# Reading a minibinder interface on a bacterial peptidase A2 domain protein

A phenylalanine in a loop near the N terminus offers a broad aromatic face to any partner of our target, a bacterial peptidase A2 domain-containing protein. A 68-residue minibinder lays its first helix against this ring and its second along a neighbouring target helix.

Target sequence: MREVECGFRSFPKTLVLIGPTTQVQIGFDSNYNPTVRPNIPEQKYNALIDTGASDSCIDSGVAESLNLPAIDNRPVSGAHGSQYVNVYMAQIYIPALDYCINGAFSGVHLHAGGQVHSVLLGRSFLKNFKMHYDGTTGFVHLSTDK

Starting binder: SEEPLADIESALRRAQINLADNEERKRRARAAGELTGDRLRRFNRFHDEKTDIIPDLKELLRETRAAQ

In silico complex, binder last:
Amino acid sequence: MREVECGFRSFPKTLVLIGPTTQVQIGFDSNYNPTVRPNIPEQKYNALIDTGASDSCIDSGVAESLNLPAIDNRPVSGAHGSQYVNVYMAQIYIPALDYCINGAFSGVHLHAGGQVHSVLLGRSFLKNFKMHYDGTTGFVHLSTDK
Amino acid sequence: SEEPLADIESALRRAQINLADNEERKRRARAAGELTGDRLRRFNRFHDEKTDIIPDLKELLRETRAAQ
């Protein structure tokens, strides 16, 4: 069983303000094999567990600073018209779960938009987990039987 | 969160950096004569939002330290 506590136990106000959070590593290992941990930088980033997002994404500044390969450029909804973002190849590794997401991720302007997290982990990630969210205590837990 | 105190500290640091970057972008737009009404409103809304969240993060940090 893999599991992580990603809430703020006994601090429900913190859970409201920050949201459920886990640490991730981000990089691109061109030799990545799903049977082993990716060879990527050890730097940790805060990731938000985001049921409101269909897919996961990485802050555009972080993606650029890591020199992730850009493989596409796609529009996203903007308040005043189309805004285009790069799509990057990357691994997002979650040490607490020993779990790696390998794929293509939009480089969203999270920090420029005021977000304090560097990664949003969306429902395509969450589909593999059971999530317990207790807003009354601030306790949040992700688990999987794999 | 595996390290609740560290996560609050990181969020606070990021919020402060984001605010400073917003003020820098606003200053540059003003200097370039590009600070239109819509852009000014967006810069000011961002500033007001971070002015609200940063004190909350500082209070949460203080409360979390006292509990540990």

The ring belongs to target F8. Both binder helices also reach the target segment from H111 to V116. Every structure and outcome here is computed, and none has been measured.

## 1. Candidate E3R

E3R brings a large predicted loss. Binder E3, early in helix 1, has no steady target contact, yet with arginine there the complex cannot be modelled confidently. The contacts offer no explanation, and the starting design remains the incumbent, the best so far.

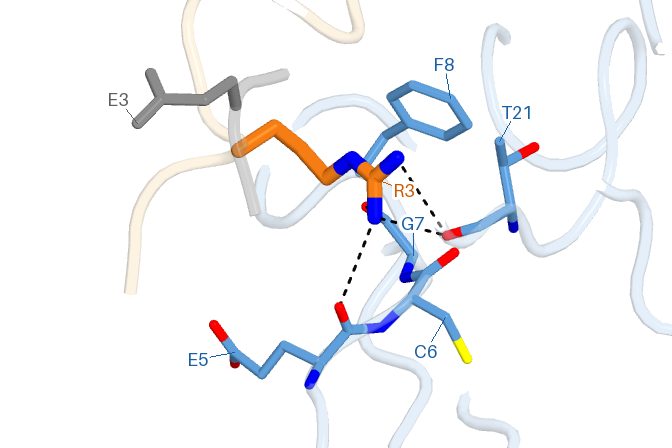
E3R near target E5, C6 and G7, with the old side chain gray, the new one orange and target residues blue. These views use one predicted model apiece and draw its polar contacts as dashes; the text follows the consensus of the predictions, so the two can differ.

## 2. Candidate F46V

Computed binding goes down sharply with F46V. The helix 2 phenylalanine rests on target G113 and G114, where the absence of side chains exposes flat backbone. Valine may cover too little of it in this design, but its pose is too uncertain to tell.

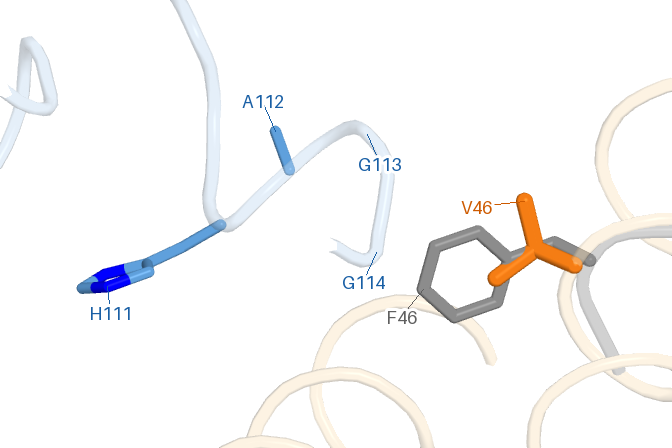
F46V laid onto the earlier design's pose, beside target G113 and G114.

## 3. Candidate D7I

D7I is inferior by the score. Binder D7 lies against target F8 and hydrogen-bonds to Q23. Isoleucine cannot make that bond, and no reliable pose shows what it does instead.

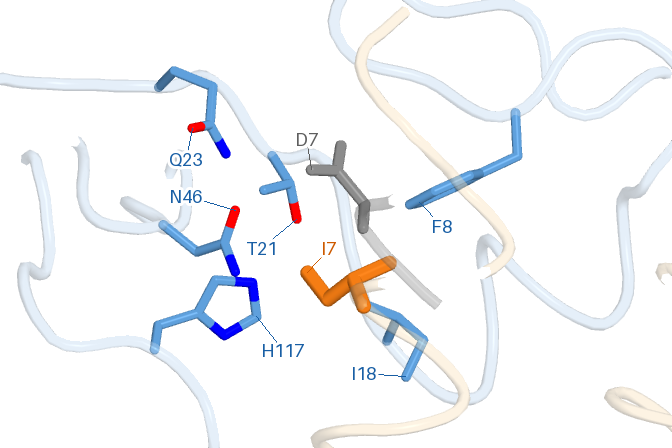
D7I among target F8, T21, Q23 and N46.

## 4. Candidate E3R and P4E

Together, E3R and P4E give a predicted gain and become the incumbent. Binder R3 now touches target C6 and bonds to the G7 backbone. Binder E4 keeps proline's contact with target F8 and adds hydrogen bonds to the R9 and S10 backbone and the S10 side chain. Meanwhile, binder S1 gives up its backbone pairing with the target.

A carboxylate can accept bonds from a loop's amide groups, as proline's ring cannot. Since E3R alone loses, P4E appears decisive, at least alongside arginine.

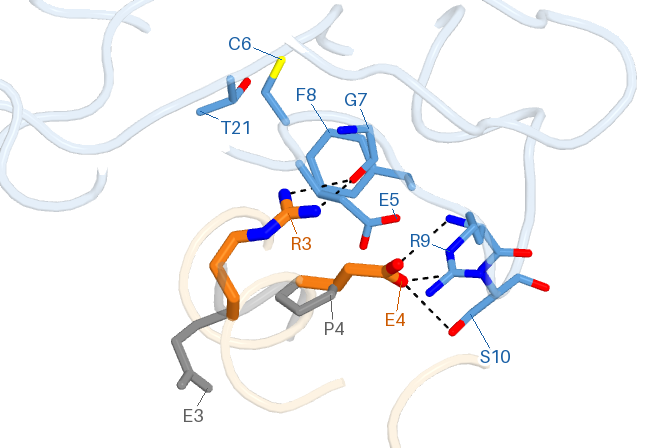
P4E and E3R along target C6, G7, F8, R9 and S10.

## 5. Candidate N18A and R25M

Predicted affinity falls steeply with N18A and R25M, both in helix 1. Alanine loses asparagine's bond to the target Q115 backbone and most of its contact with H111. Methionine drops arginine's faint contact with target A112. The missing bond is a plausible cause, though the mutations are not separated.

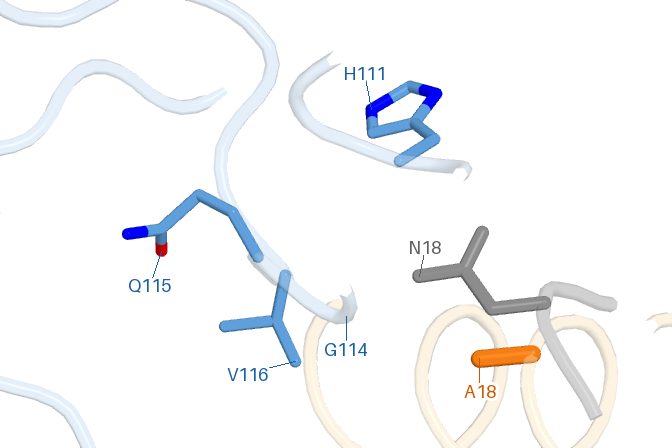
N18A beside target H111 and Q115.

## 6. Candidate D7I with R3 and E4 in place

This time D7I is superior by the score, and it is carried forward. Isoleucine trades the bond to target Q23 for packing across F8, T21, Q23 and N46, while its backbone still bonds to N46. Perhaps the new grip on the target loop seats helix 1 so that a nonpolar side chain fits. A mutation's value can depend on its background.

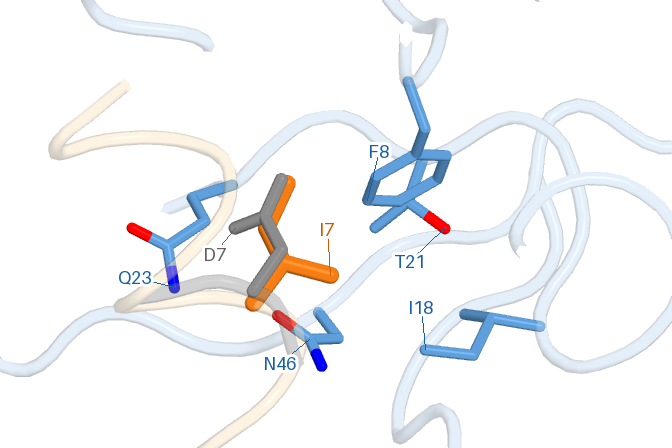
D7I with target F8, T21, Q23 and N46.

## 7. Candidate I7L and L60R

Combining I7L with L60R produces a large predicted loss and no dependable pose. Leucine alters the branching beside target F8, while arginine puts a positive charge where binder L60 meets target K13 and T14. Either poor fit or repulsion from the lysine could be responsible.

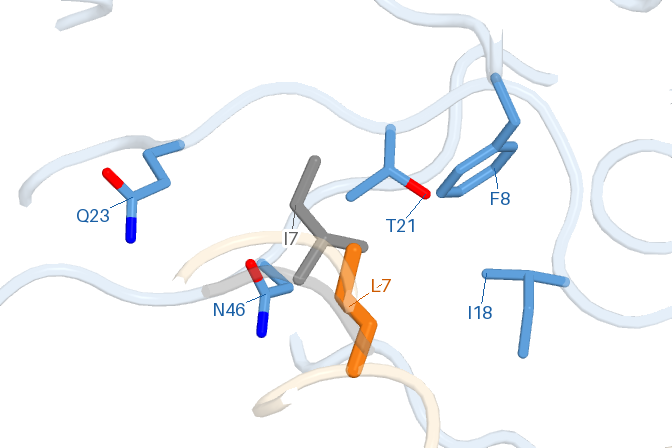
I7L near target F8, T21 and Q23.

## 8. Candidate N18K

N18K is far inferior by the score. Lysine still touches target H111 but loses the Q115 backbone bond, and binder F46 slips off target G113 and G114. This single mutation supports the reading of candidate 5: asparagine's short amide seems well matched to that backbone.

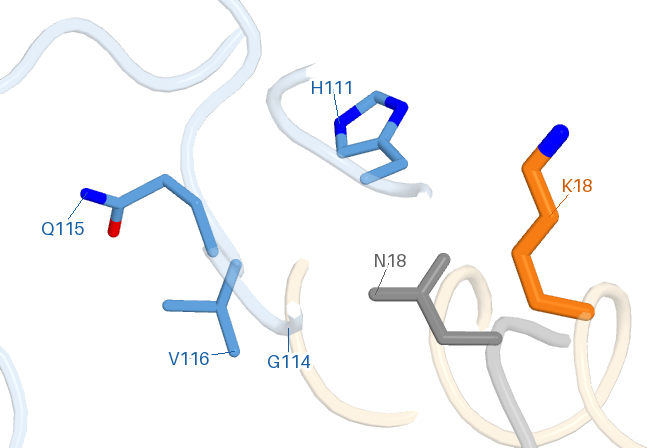
N18K next to target H111, G114 and Q115.

## 9. Candidate R25Q and L57K

With R25Q and L57K, computed binding goes far down. Glutamine lacks the bond that the incumbent's R25 makes to the target A112 backbone. On helix 2, lysine keeps leucine's contact with target L17 but loses I18. A charge beside these nonpolar residues is probably costly, though either mutation may contribute.

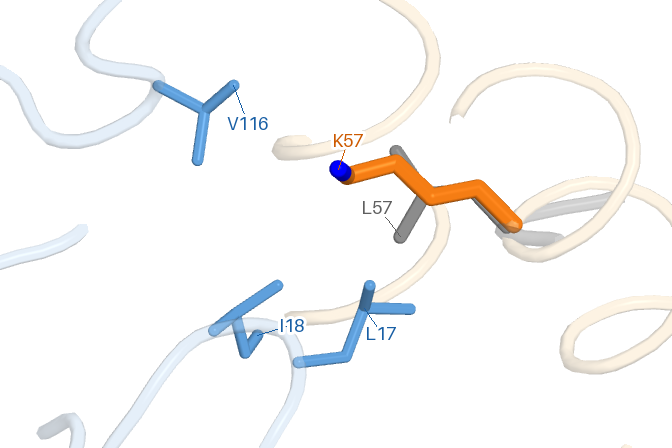
L57K beside target L17 and I18.

## 10. Candidate E4D and I7Y

E4D with I7Y makes predicted affinity fall sharply. Aspartate, a carbon shorter than glutamate, still touches target F8 but no longer bonds to R9 and S10, suggesting that reach matters. The bulky tyrosine also loses isoleucine's contacts with target N46, so the cause may be shared.

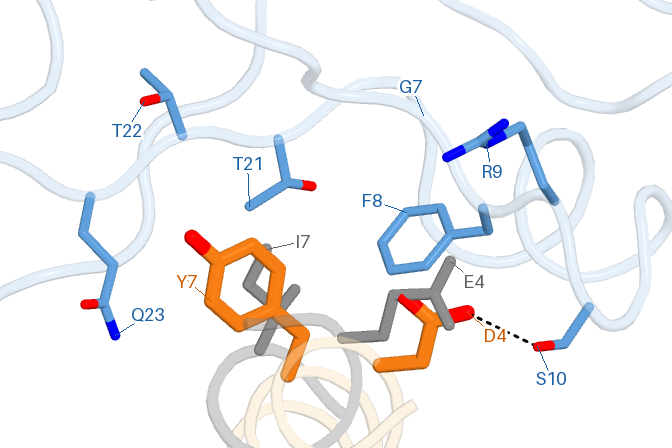
I7Y and E4D near target F8, R9, S10 and Q23.

## 11. Candidate I53W and E63N

I53W and E63N leave computed binding about level, so the incumbent stays. Tryptophan extends the helix 2 contact from target L17 to V116. Asparagine remains against target F11 but gives up the salt bridge to K13. The effects may be small, or they may cancel.

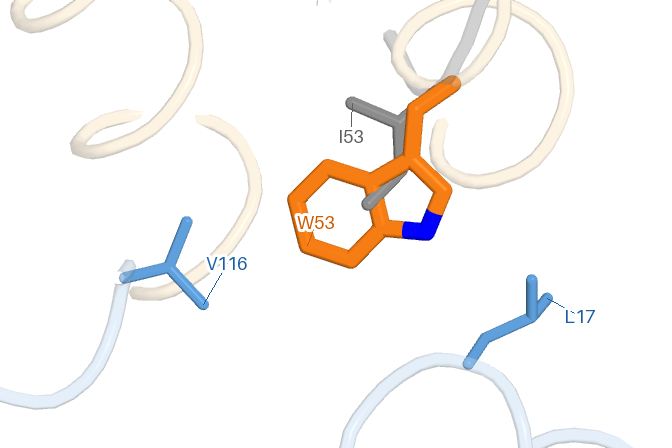
I53W with target L17 and V116.

## 12. Candidate A11N and D56W

The pair A11N and D56W is a predicted loss. Asparagine adds a bond to target N46, and tryptophan reaches target K13 as well as L17. However, binder I53 and L57 both leave L17, so the larger side chains may displace useful packing.

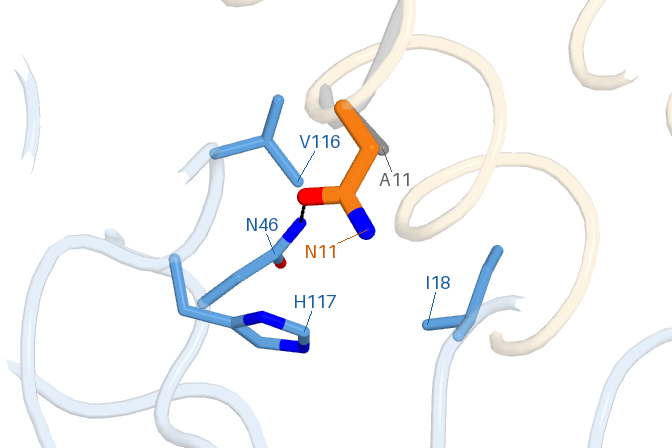
A11N among target I18, N46 and V116.

## 13. Candidate I7N and S10H

Predicted affinity falls with I7N and S10H. Histidine settles against target N46, which the binder's serine only grazes, but asparagine loses isoleucine's packing on target Q23 and N46. This fits a preference for nonpolar bulk at position 7 in this background, without isolating it.

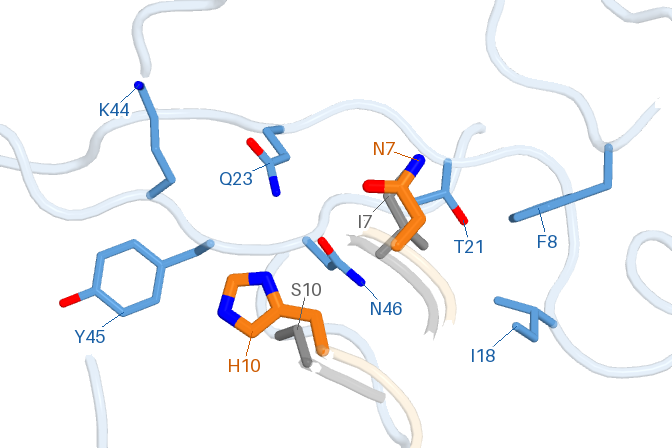
I7N and S10H near target F8, Q23 and N46.

## 14. Candidate E4R and A15S

E4R plus A15S is far inferior by the score. Arginine lies against target F8 and F11 but makes none of glutamate's bonds to R9 and S10. Binder position 15 only brushes target V116 either way, making the lost carboxylate the likelier cause.

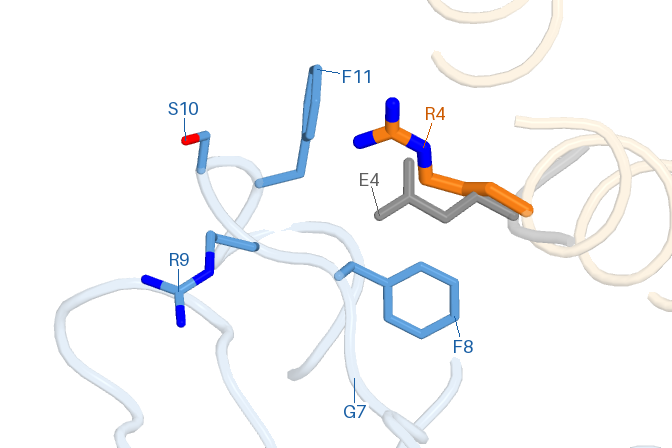
E4R beside target F8, R9, S10 and F11.

## 15. Candidate R3S and R14Q

Predicted affinity holds roughly steady with R3S and R14Q, and neither is kept. Serine loses arginine's contacts with target C6, G7 and T21, which suggests they are dispensable. Glutamine preserves the bond to target H111 and the packing against H111 and V116.

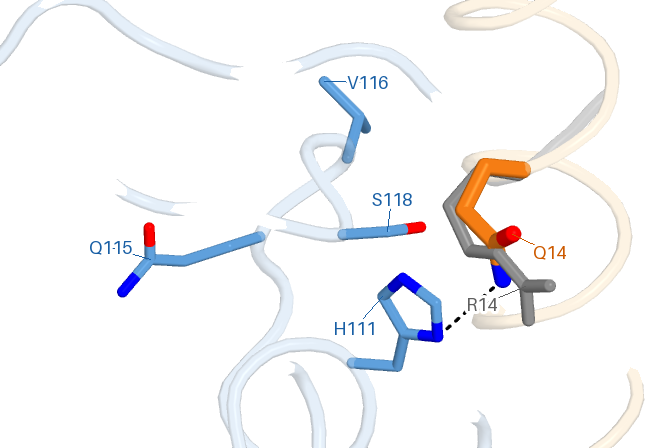
R14Q near target H111, V116 and S118.

## 16. Candidate R14Q and E63A

R14Q with E63A roughly ties the incumbent, which stays. Glutamine again stands in for arginine, while alanine touches target F11 without bridging to K13. As in candidate 11, that salt bridge seems to contribute little.

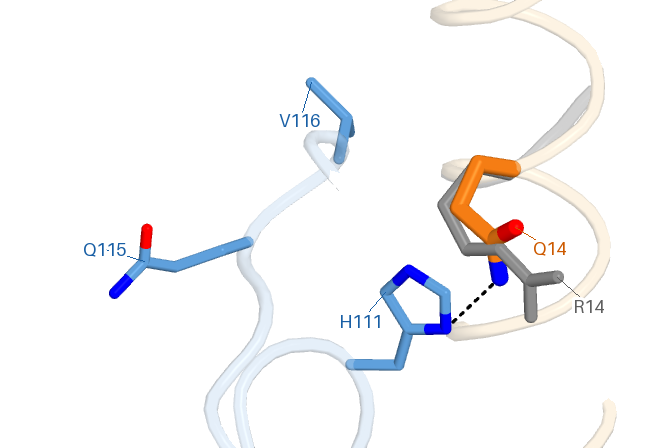
R14Q beside target H111, Q115 and V116.

## 17. Candidate F46V and L60A

Computed binding goes up with F46V and L60A, giving a new incumbent. Valine retains target G113 but loses G114. Alanine keeps target T14 and exchanges K13 for F11. Elsewhere, binder E59 gains target F11 and binder I8 gains target F8.

Smaller side chains may let helix 2 settle differently. F46V alone loses heavily in the starting design, but the background has since changed, so neither mutation can take sole credit.

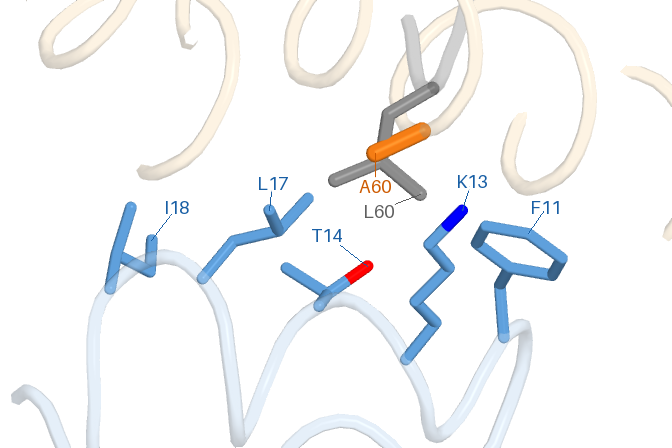
L60A with target F11, K13 and T14.

## 18. Candidate V46F and A60V

V46F and A60V together are inferior by the score. Phenylalanine recovers target G114 and valine adds target L17, but binder E59 leaves target F11 and binder T64 leaves target S10. The added bulk may hold the end of helix 2 away from that loop.

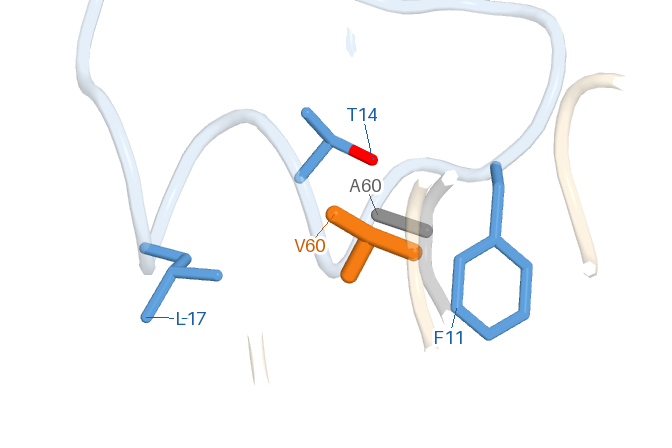
A60V among target F11, T14 and L17.

## 19. Candidate S10R and K50R

A predicted loss follows from S10R and K50R. Binder R10 replaces a faint contact with packing along target K44, Y45 and N46, and bonds to the K44 backbone. Binder R50 keeps lysine's bond and packing at target G114. These contacts do not explain the decline.

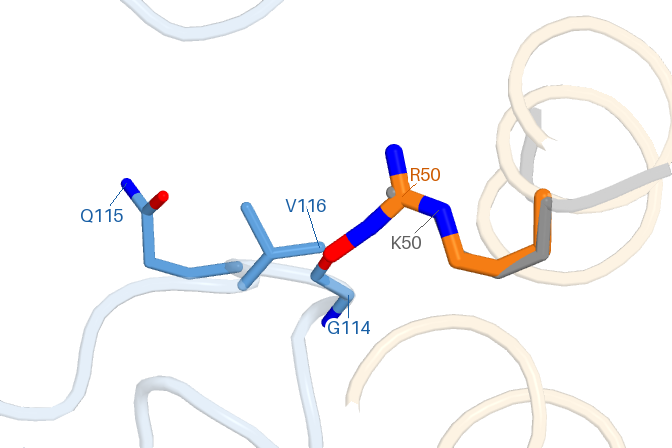
K50R beside target G114, Q115 and V116.

## What this target wants from a binder

Candidate 17 is the best overall and far superior to the start by the score. It carries E3R, P4E, D7I, F46V and L60A, and its interface is confidently predicted.

Final binder: SERELAIIESALRRAQINLADNEERKRRARAAGELTGDRLRRFNRVHDEKTDIIPDLKEALRETRAAQ

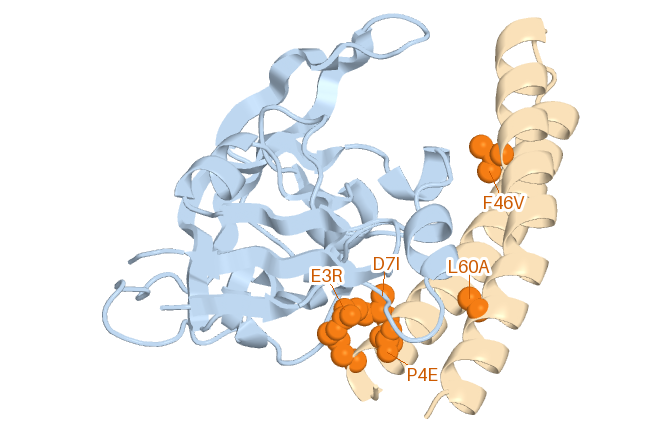
The final complex, with the target pale blue, the binder pale orange and side chains that differ from the start as orange spheres.

On helix 1, the predictions favor polar side chains that reach target backbone: glutamate at position 4 for target R9 and S10, and asparagine at 18 for target Q115. With R3 and E4 in place, they favor isoleucine at 7 against target F8, T21 and Q23. Binder position 14 accepts arginine or glutamine, and position 3 appears to tolerate serine.

On helix 2, they favor valine at 46 paired with alanine at 60, facing target G113 and the F11 and T14 surface respectively. The salt bridge from binder position 63 appears optional.

The predictions argue against shortening binder E4, reversing its charge or replacing N18. Paired mutations also caution, less directly, against positive charge at 57 or 60 and extra bulk at 10, 11 or 56. Added contacts alone do not ensure a predicted gain, so each side chain is best judged in the design that will carry it.